A proline with a glutamate beside it marks the binding site on our target, a hydrogenase maturation protease from Chloroflexota. The proline ring offers a small, rigid, nonpolar surface, and a nearby helical stretch adds serines, leucines and a tyrosine.

The target sequence is: MILVIGYGSTLRTDDAIGHVVAHALDERYSASDVQIITAAQLMPEHAAPISRADHVIFIDANAELPVGQVRIAPVAAADSRAALTHHAAPESLLRSAGLLYGRRPSAQIISIGAESFAFGLSLSPTLRAQVPEIVARADAVVDAVLHAPGGTAAV

We start from this 78-residue minibinder: MDYDPDVREVREVLYEIIRENGLPESWFLSYERLFRRAEAKKSPEFRERVRRAVRDYREEGQEAAGELLRVILEFAAR

In silico complex, binder last:
Amino acid sequence: MILVIGYGSTLRTDDAIGHVVAHALDERYSASDVQIITAAQLMPEHAAPISRADHVIFIDANAELPVGQVRIAPVAAADSRAALTHHAAPESLLRSAGLLYGRRPSAQIISIGAESFAFGLSLSPTLRAQVPEIVARADAVVDAVLHAPGGTAAV
Amino acid sequence: MDYDPDVREVREVLYEIIRENGLPESWFLSYERLFRRAEAKKSPEFRERVRRAVRDYREEGQEAAGELLRVILEFAAR
């Protein structure tokens, strides 16, 4: 079972992209294969569902990437002191899952370039136009995980 | 109602656990809020579990650090 967590403020224009992508993925997969959480921010209580997943996919906006660009990277529970201040929430949740429940799944983050974080209830027109392609990229990540070598394939 | 567990001691232990395990400092406020929500339900089981978790942490250190956090999350969700 894959857990997808799309997070960000739905009141801050492009910061809602994680919610949008997560909801689109929910429509494409059975709940037994993929479970979805959306939230305004990552919270300590997310450690429990994370501990029960086989793999976690975090999805958020990234102001440093060109709008609509998708970056996919692994997330580790590294205890880096450089990561303690503010961008460590995914890593901290993995660490917390291990601390509280004795289980730390593998994880990836899908970072999506965003151009606006102003107050607003809709994605910027530029990002909105790219949503179908962004969802296709996220879907490919989920599909690759579900069909990864070393699963229950008959040999 | 008799006071138990000591809220000040729970706050001290939460801060220590969060700091020593490299968890975000903002989670101290999150866990404090969750503790208050769980405490408001006035569950004798919650009080006993917290008291035991704090004692175990004091005696065993980081090996017992997760229990207090897990108990708070569990009872806040009830």
């Amino acid at each position: 079972m894959i857990l997808v967590i799309g997070y960000g403020s739905t009141l801050r224009t492009d910061d809602a992209i994680g919610h949008v992508v997560a909801h689109a993925l929910d429509e494409r997969y059975s709940a037994s294969d993929v479970q979805i959480i959306t939230a305004a921010q990552l919270m300590p209580e997310h450690a429990a569902p994370i501990s029960r997943a086989d793999h976690v996919i975090f999805i958020d906006a990234n102001a440093e990437l060109p709008v609509g660009q998708v970056r996919i990277a692994p997330v580790a529970a590294a205890d880096s002191r450089a990561a303690l201040t503010h961008h460590a929430a995914p890593e901290s949740l993995l660490r917390s899952a291990g601390l509280l429940y004795g289980r730390r799944p593998s994880a990836q983050i899908i970072s999506i370039g965003a151009e606006s974080f102003a107050f607003g209830l809709s994605l910027s027109p530029t990002l909105r136009a790219q949503v179908p392609e962004i969802v296709a990229r996220a879907d490919a990540v989920v599909d690759a995980v579900l069909h990864a070598p070393g699963g229950t394939a008959a040999v | 109602m008799d006071y138990d567990p000591d809220v000040r001691e729970v706050r001290e232990v939460l801060y220590e656990i969060i700091r020593e395990n490299g968890l975000p400092e903002s989670w101290f406020l999150s866990y404090e809020r969750l503790f208050r929500r769980a405490e408001a339900k006035k569950s004798p089981e919650f009080r006993e579990r917290v008291r035991r978790a704090v004692r175990d942490y004091r005696e065993e250190g980081q090996e017992a650090a997760g229990e207090l956090l897990r108990v708070i999350l569990e009872f806040a969700a009830r």

All structures and effects on binding described here come from computational prediction, not from laboratory measurement.

At the start, binder W27, on helix 2, lies against target M43, P44, S92, L93 and S96, while binder S30 and Y31 also meet the proline. On binder helix 4, L69 touches target L100, R70 lies along target L100 and Y101, and L73 covers target P44 and E45. Binder N21 reaches target L99, and binder loop residues L23 and P24 rest on target S92. This design is our first running best.

The candidate bearing R70V and L73M is predicted to underperform the running best by a wide margin. Valine shortens the side chain lying along target L100 and Y101, while methionine puts a more flexible one over target P44 and E45. The binder can no longer be placed reliably, and neither mutation can be blamed alone.

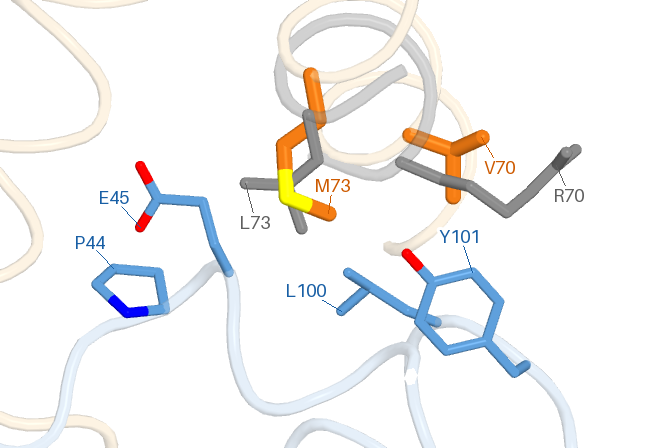
Binder mutations R70V and L73M, with old side chains gray and new ones orange, near target P44, E45, L100 and Y101 in blue. In every panel, a dashed line is a polar contact in that particular model; the text follows the consensus of the predictions, so the two can differ.

Modeling suggests that, upon L69K and L73I, the binder loses much of its affinity. Lysine brings a charge to a nonpolar contact with target L100, and isoleucine moves the branch point of the side chain facing target P44. Either might spoil the fit, but no trustworthy complex emerges to show how.

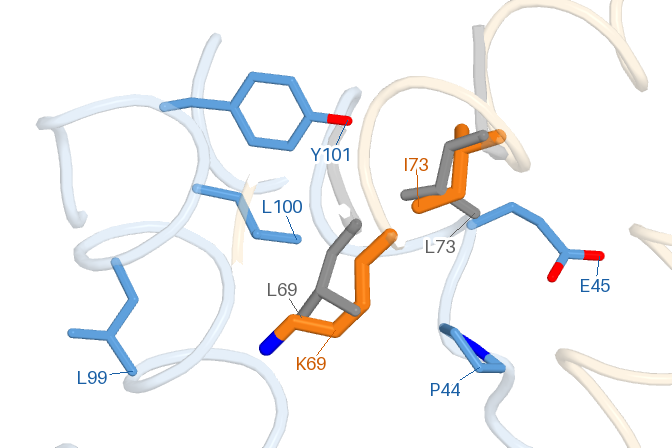
Binder mutations L69K and L73I, with target P44, E45, L99, L100 and Y101.

Following L23I and R70S, predicted affinity decreases sharply from that of the running best. The loop residue on target S92 changes shape, and serine is probably too short to follow arginine along target L100 and Y101. The new contacts are unknown because the binding arrangement is uncertain.

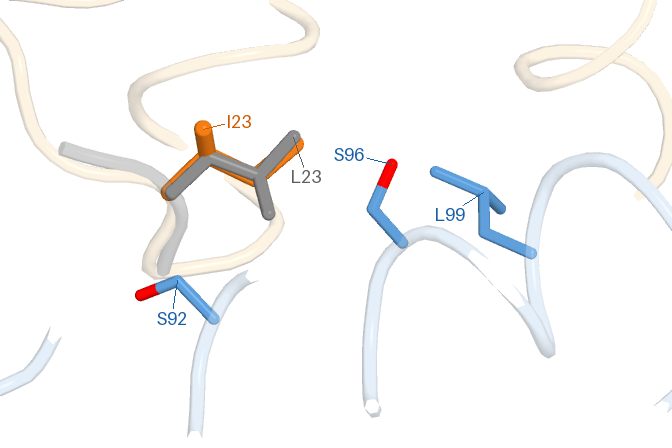
Binder mutation L23I, laid onto the earlier design's pose, with target S92, S96 and L99.

Consider S30N with R70M. Relative to the running best, computed affinity is greatly lowered. Asparagine adds polar bulk beside target P44, while methionine keeps much of arginine's length near target Y101 but lacks its charged tip. With no dependable placement of the binder, crowding and loss of that tip both remain possible causes.

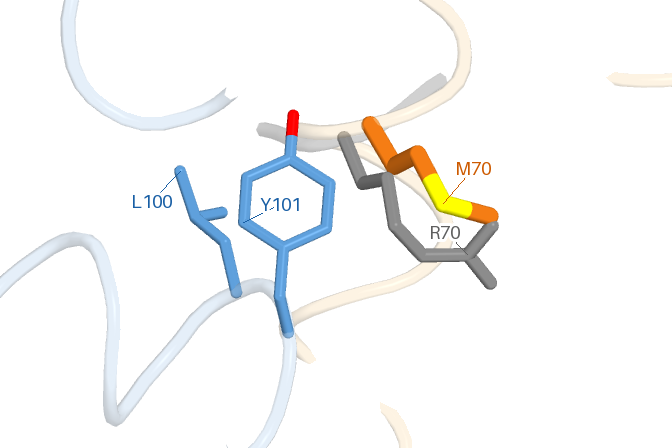
Binder mutation R70M beside target L100 and Y101.

Together, E20A and V71L are expected to improve binding. Neither original residue touches the target steadily. Afterward, A20 on binder helix 1 just grazes target R81, and L71 on helix 4 still has no lasting partner. Alanine and leucine both suit helices, so a steadier fold is plausible, though the contacts do not explain the gain. Both mutations enter the running best.

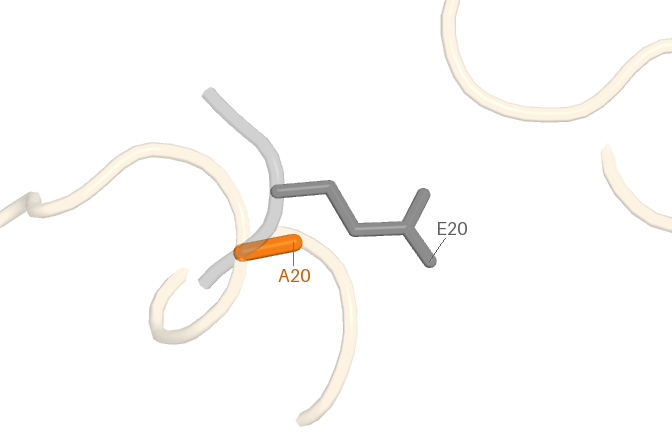
Binder mutation E20A, with no target residue near enough to draw.

The binder bearing L73M is predicted to perform like the running best. Here leucine touches target E45, whereas methionine reaches target P44 too. Binder L23 also gains contact with target S92, and binder R33 forms a salt bridge to target E45. Added contacts need not mean better predicted binding, and leucine stays. This tolerance does hint that R70V mattered more in the first candidate.

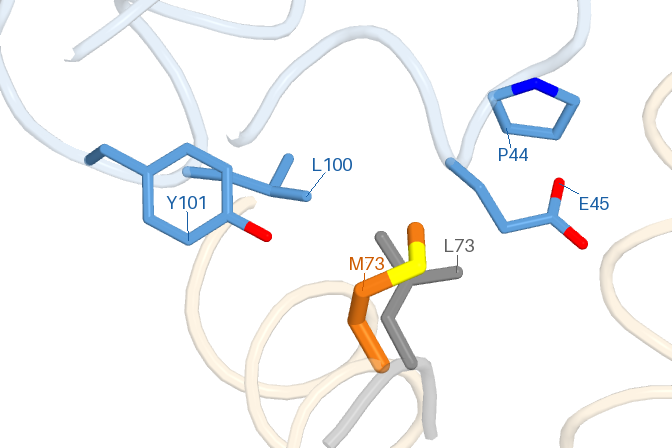
Binder mutation L73M, with target P44, E45, L100 and Y101.

Modeling suggests that, upon L14V, the binder gains affinity for the target. This helix 1 position has no steady target contact with either side chain, so the effect is presumably indirect. A smaller nonpolar residue may let the binder's helices settle differently. L14V joins E20A and V71L in the running best.

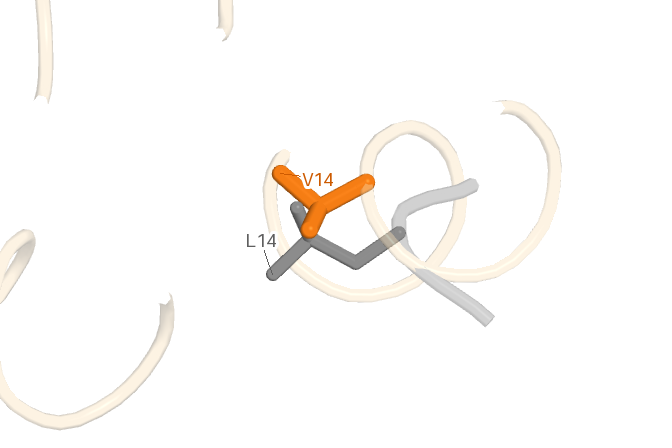
Binder mutation L14V, too far from the target for any of its residues to appear.

Predicted affinity following A20V and L73Q, with the running best as reference, decreases. The backbone of binder A20 now hydrogen bonds to target R81, which valine only brushes. Glutamine trades leucine's packing against target P44, E45 and L100 for a hydrogen bond to target Y101. That bond apparently cannot repay the combined losses, and neither mutation is kept.

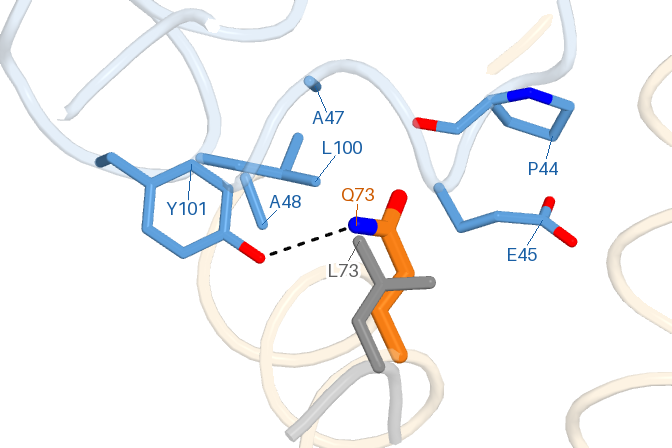
Binder mutation L73Q, with target residues including P44, E45, L100 and Y101.

Consider V50A. Computed affinity is neither appreciably raised nor lowered. This helix 3 position makes no regular contact with the target before or after, so trimming it plausibly leaves the interface alone. The running best keeps valine.

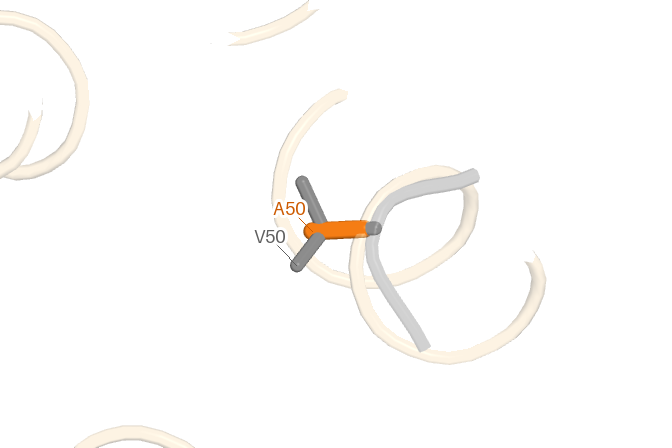
Binder mutation V50A, with no target residue within drawing range.

The pair Y15F and S26Y is expected to leave binding about as it is. Binder position 15, on helix 1, engages the target in neither form. On helix 2, S26 has no steady partner, but Y26 hydrogen bonds to the backbone of target L42, as binder W27 now does too. Such bonds may merely replace bonds to water. The pair is not carried forward.

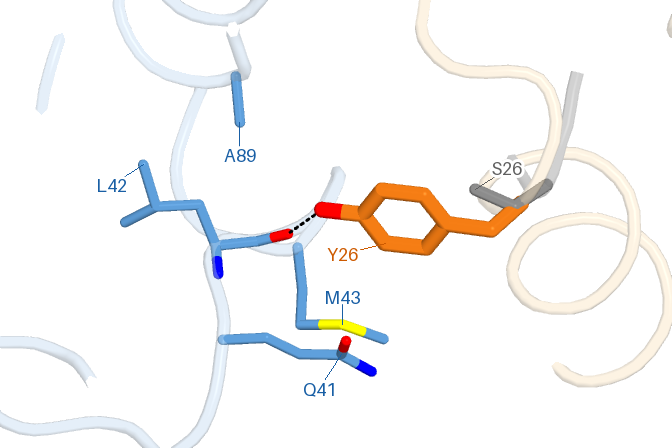
Binder mutation S26Y, with target Q41, L42, M43 and A89.

The candidate bearing L23I and R33K is predicted to fall far short of the running best. Binder L23 rests against target R95 and S96, whereas isoleucine only skims target S96 and L99. On helix 2, lysine keeps the charge of R33 but loses its salt bridge to target E45. Binder W27 also parts from target S96. Both swaps look conservative, which suggests that shape and reach matter here, although their effects cannot be separated.

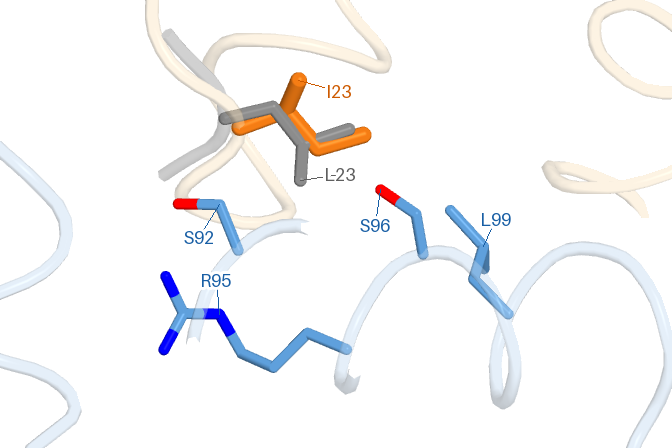
Binder mutation L23I, with target S92, R95, S96 and L99.

Modeling suggests that, upon R70V and L73R, the binder suffers a large loss of affinity. The long side chain on target L100 and Y101 is shortened, and a charge replaces the leucine between target P44, E45 and L100. One might imagine the new arginine pairing with target E45, but no reliable complex supports this. Lost nonpolar packing is a reasonable guess at the cause.

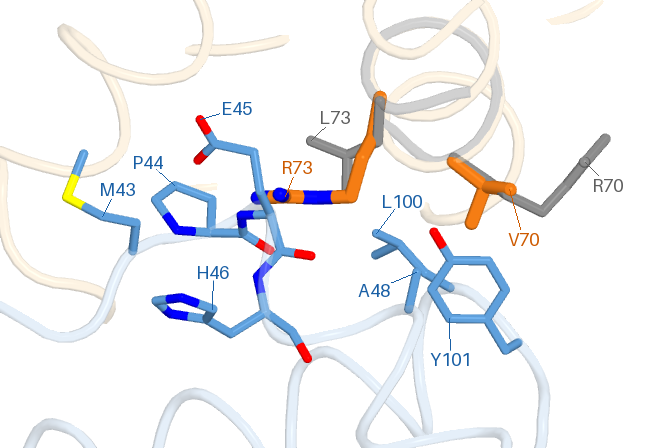
Binder mutations R70V and L73R, laid onto the earlier design's pose, near target P44, E45, L100 and Y101.

Following L23Y and L69A, computed affinity drops far below that of the running best. A bulky ring may crowd the binder loop against target R95 and S96, and alanine removes most of the side chain that meets target L100. The binder's position is too uncertain to confirm either idea.

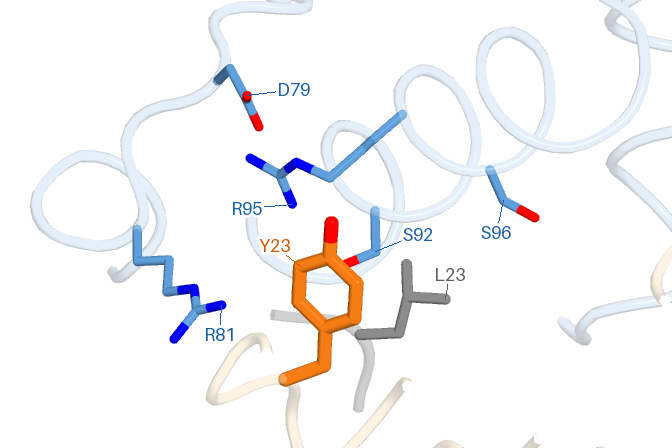
Binder mutation L23Y, superimposed on the earlier design's pose, with target D79, R81, S92, R95 and S96.

Consider S30T with L69N. Relative to the running best, predicted affinity is steeply lowered. Threonine adds a methyl group beside target P44, and asparagine offers a polar amide to the nonpolar target L100. No convincing arrangement results. Lysine, alanine and asparagine at binder position 69 all accompany large predicted losses, suggesting a need for leucine, though each comes with another mutation.

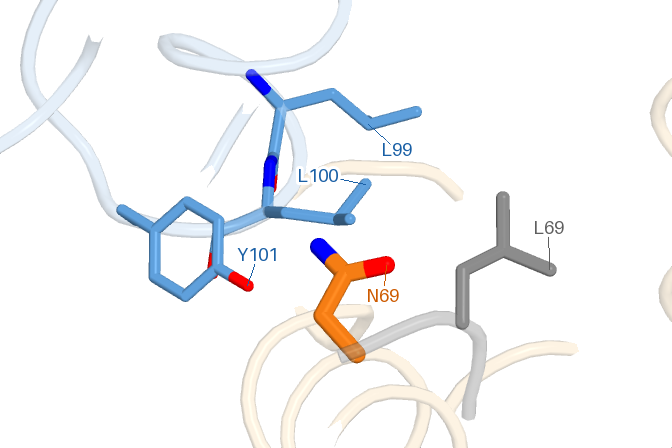
Binder mutation L69N, laid onto the earlier design's pose, with target L99, L100 and Y101.

P44G, at the binder's own proline in helix 3, is expected to leave binding essentially unchanged. Neither proline nor glycine here holds a target contact, which may be why such different backbone flexibility is tolerated. The proline is retained.

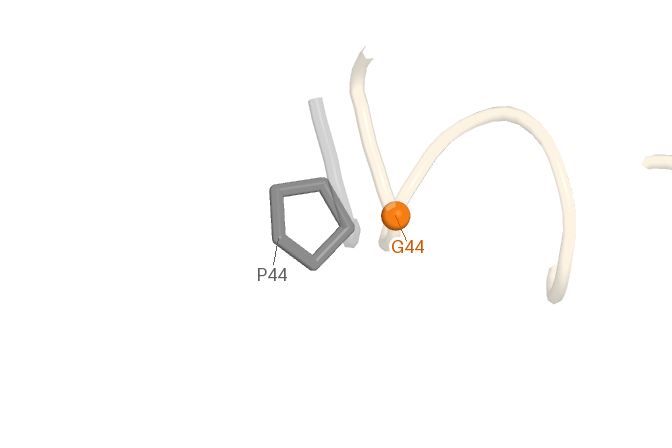
Binder mutation P44G, with no target residue close enough to show.

The binder bearing E74N is predicted to underperform the running best. Glutamate at this helix 4 position has no steady target partner, while asparagine hydrogen bonds to target Y101, so the contacts do not account for the loss. Asparagine's poorer fit to helices, or the missing negative charge, might. Glutamate stays.

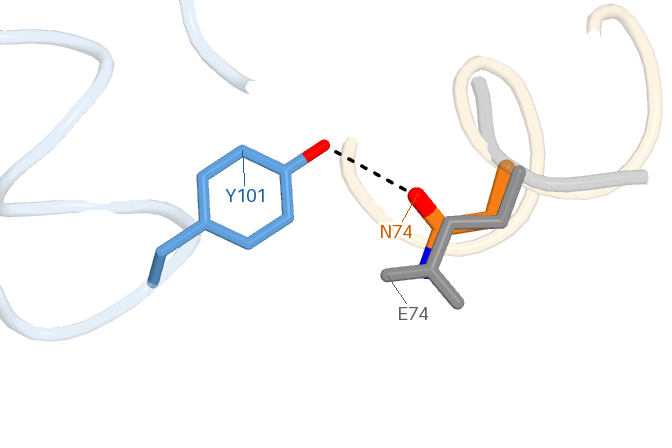
Binder mutation E74N beside target Y101.

The best design overall carries L14V, E20A and V71L. It is predicted to bind far better than the starting design, and its interface is modeled with confidence.

Its sequence is: MDYDPDVREVREVVYEIIRANGLPESWFLSYERLFRRAEAKKSPEFRERVRRAVRDYREEGQEAAGELLRLILEFAAR

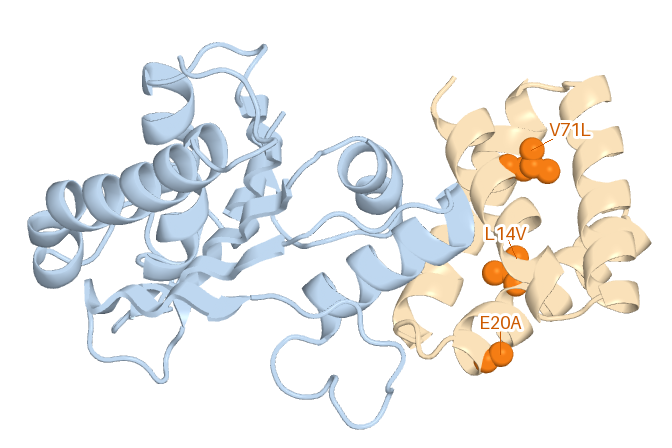
The whole final complex, with the target pale blue, the binder pale orange and side chains that differ from the start as orange spheres.

What does this target want? The predictions favor largely nonpolar coverage of its proline and the neighboring helix. A large aromatic, binder W27, spans target P44, S92, L93 and S96, with binder S30 and Y31 also on the proline. Binder N21 meets target L99, and binder P24 meets target S92. Of these binder residues only S30 is varied, so the case for the others rests on modeled contacts.

Around them, the predictions favor leucine at binder positions 23, against target R95 and S96, and 69, against target L100. Binder position 73 takes leucine or methionine over target P44 and E45. Arginine suits binder position 70, along target L100 and Y101, and position 33, which pairs with target E45 while binder L34 packs against it. Alanine at binder position 20 accommodates a backbone hydrogen bond to target R81.

The predictions argue against shortening binder R70, or putting polar or differently branched residues in place of the interface leucines, though this evidence comes from paired mutations. They also give no reward for a new hydrogen bond as such. They favor preserving the contact surface and making modest nonpolar changes behind it and at its edge, as with binder V14, A20 and L71.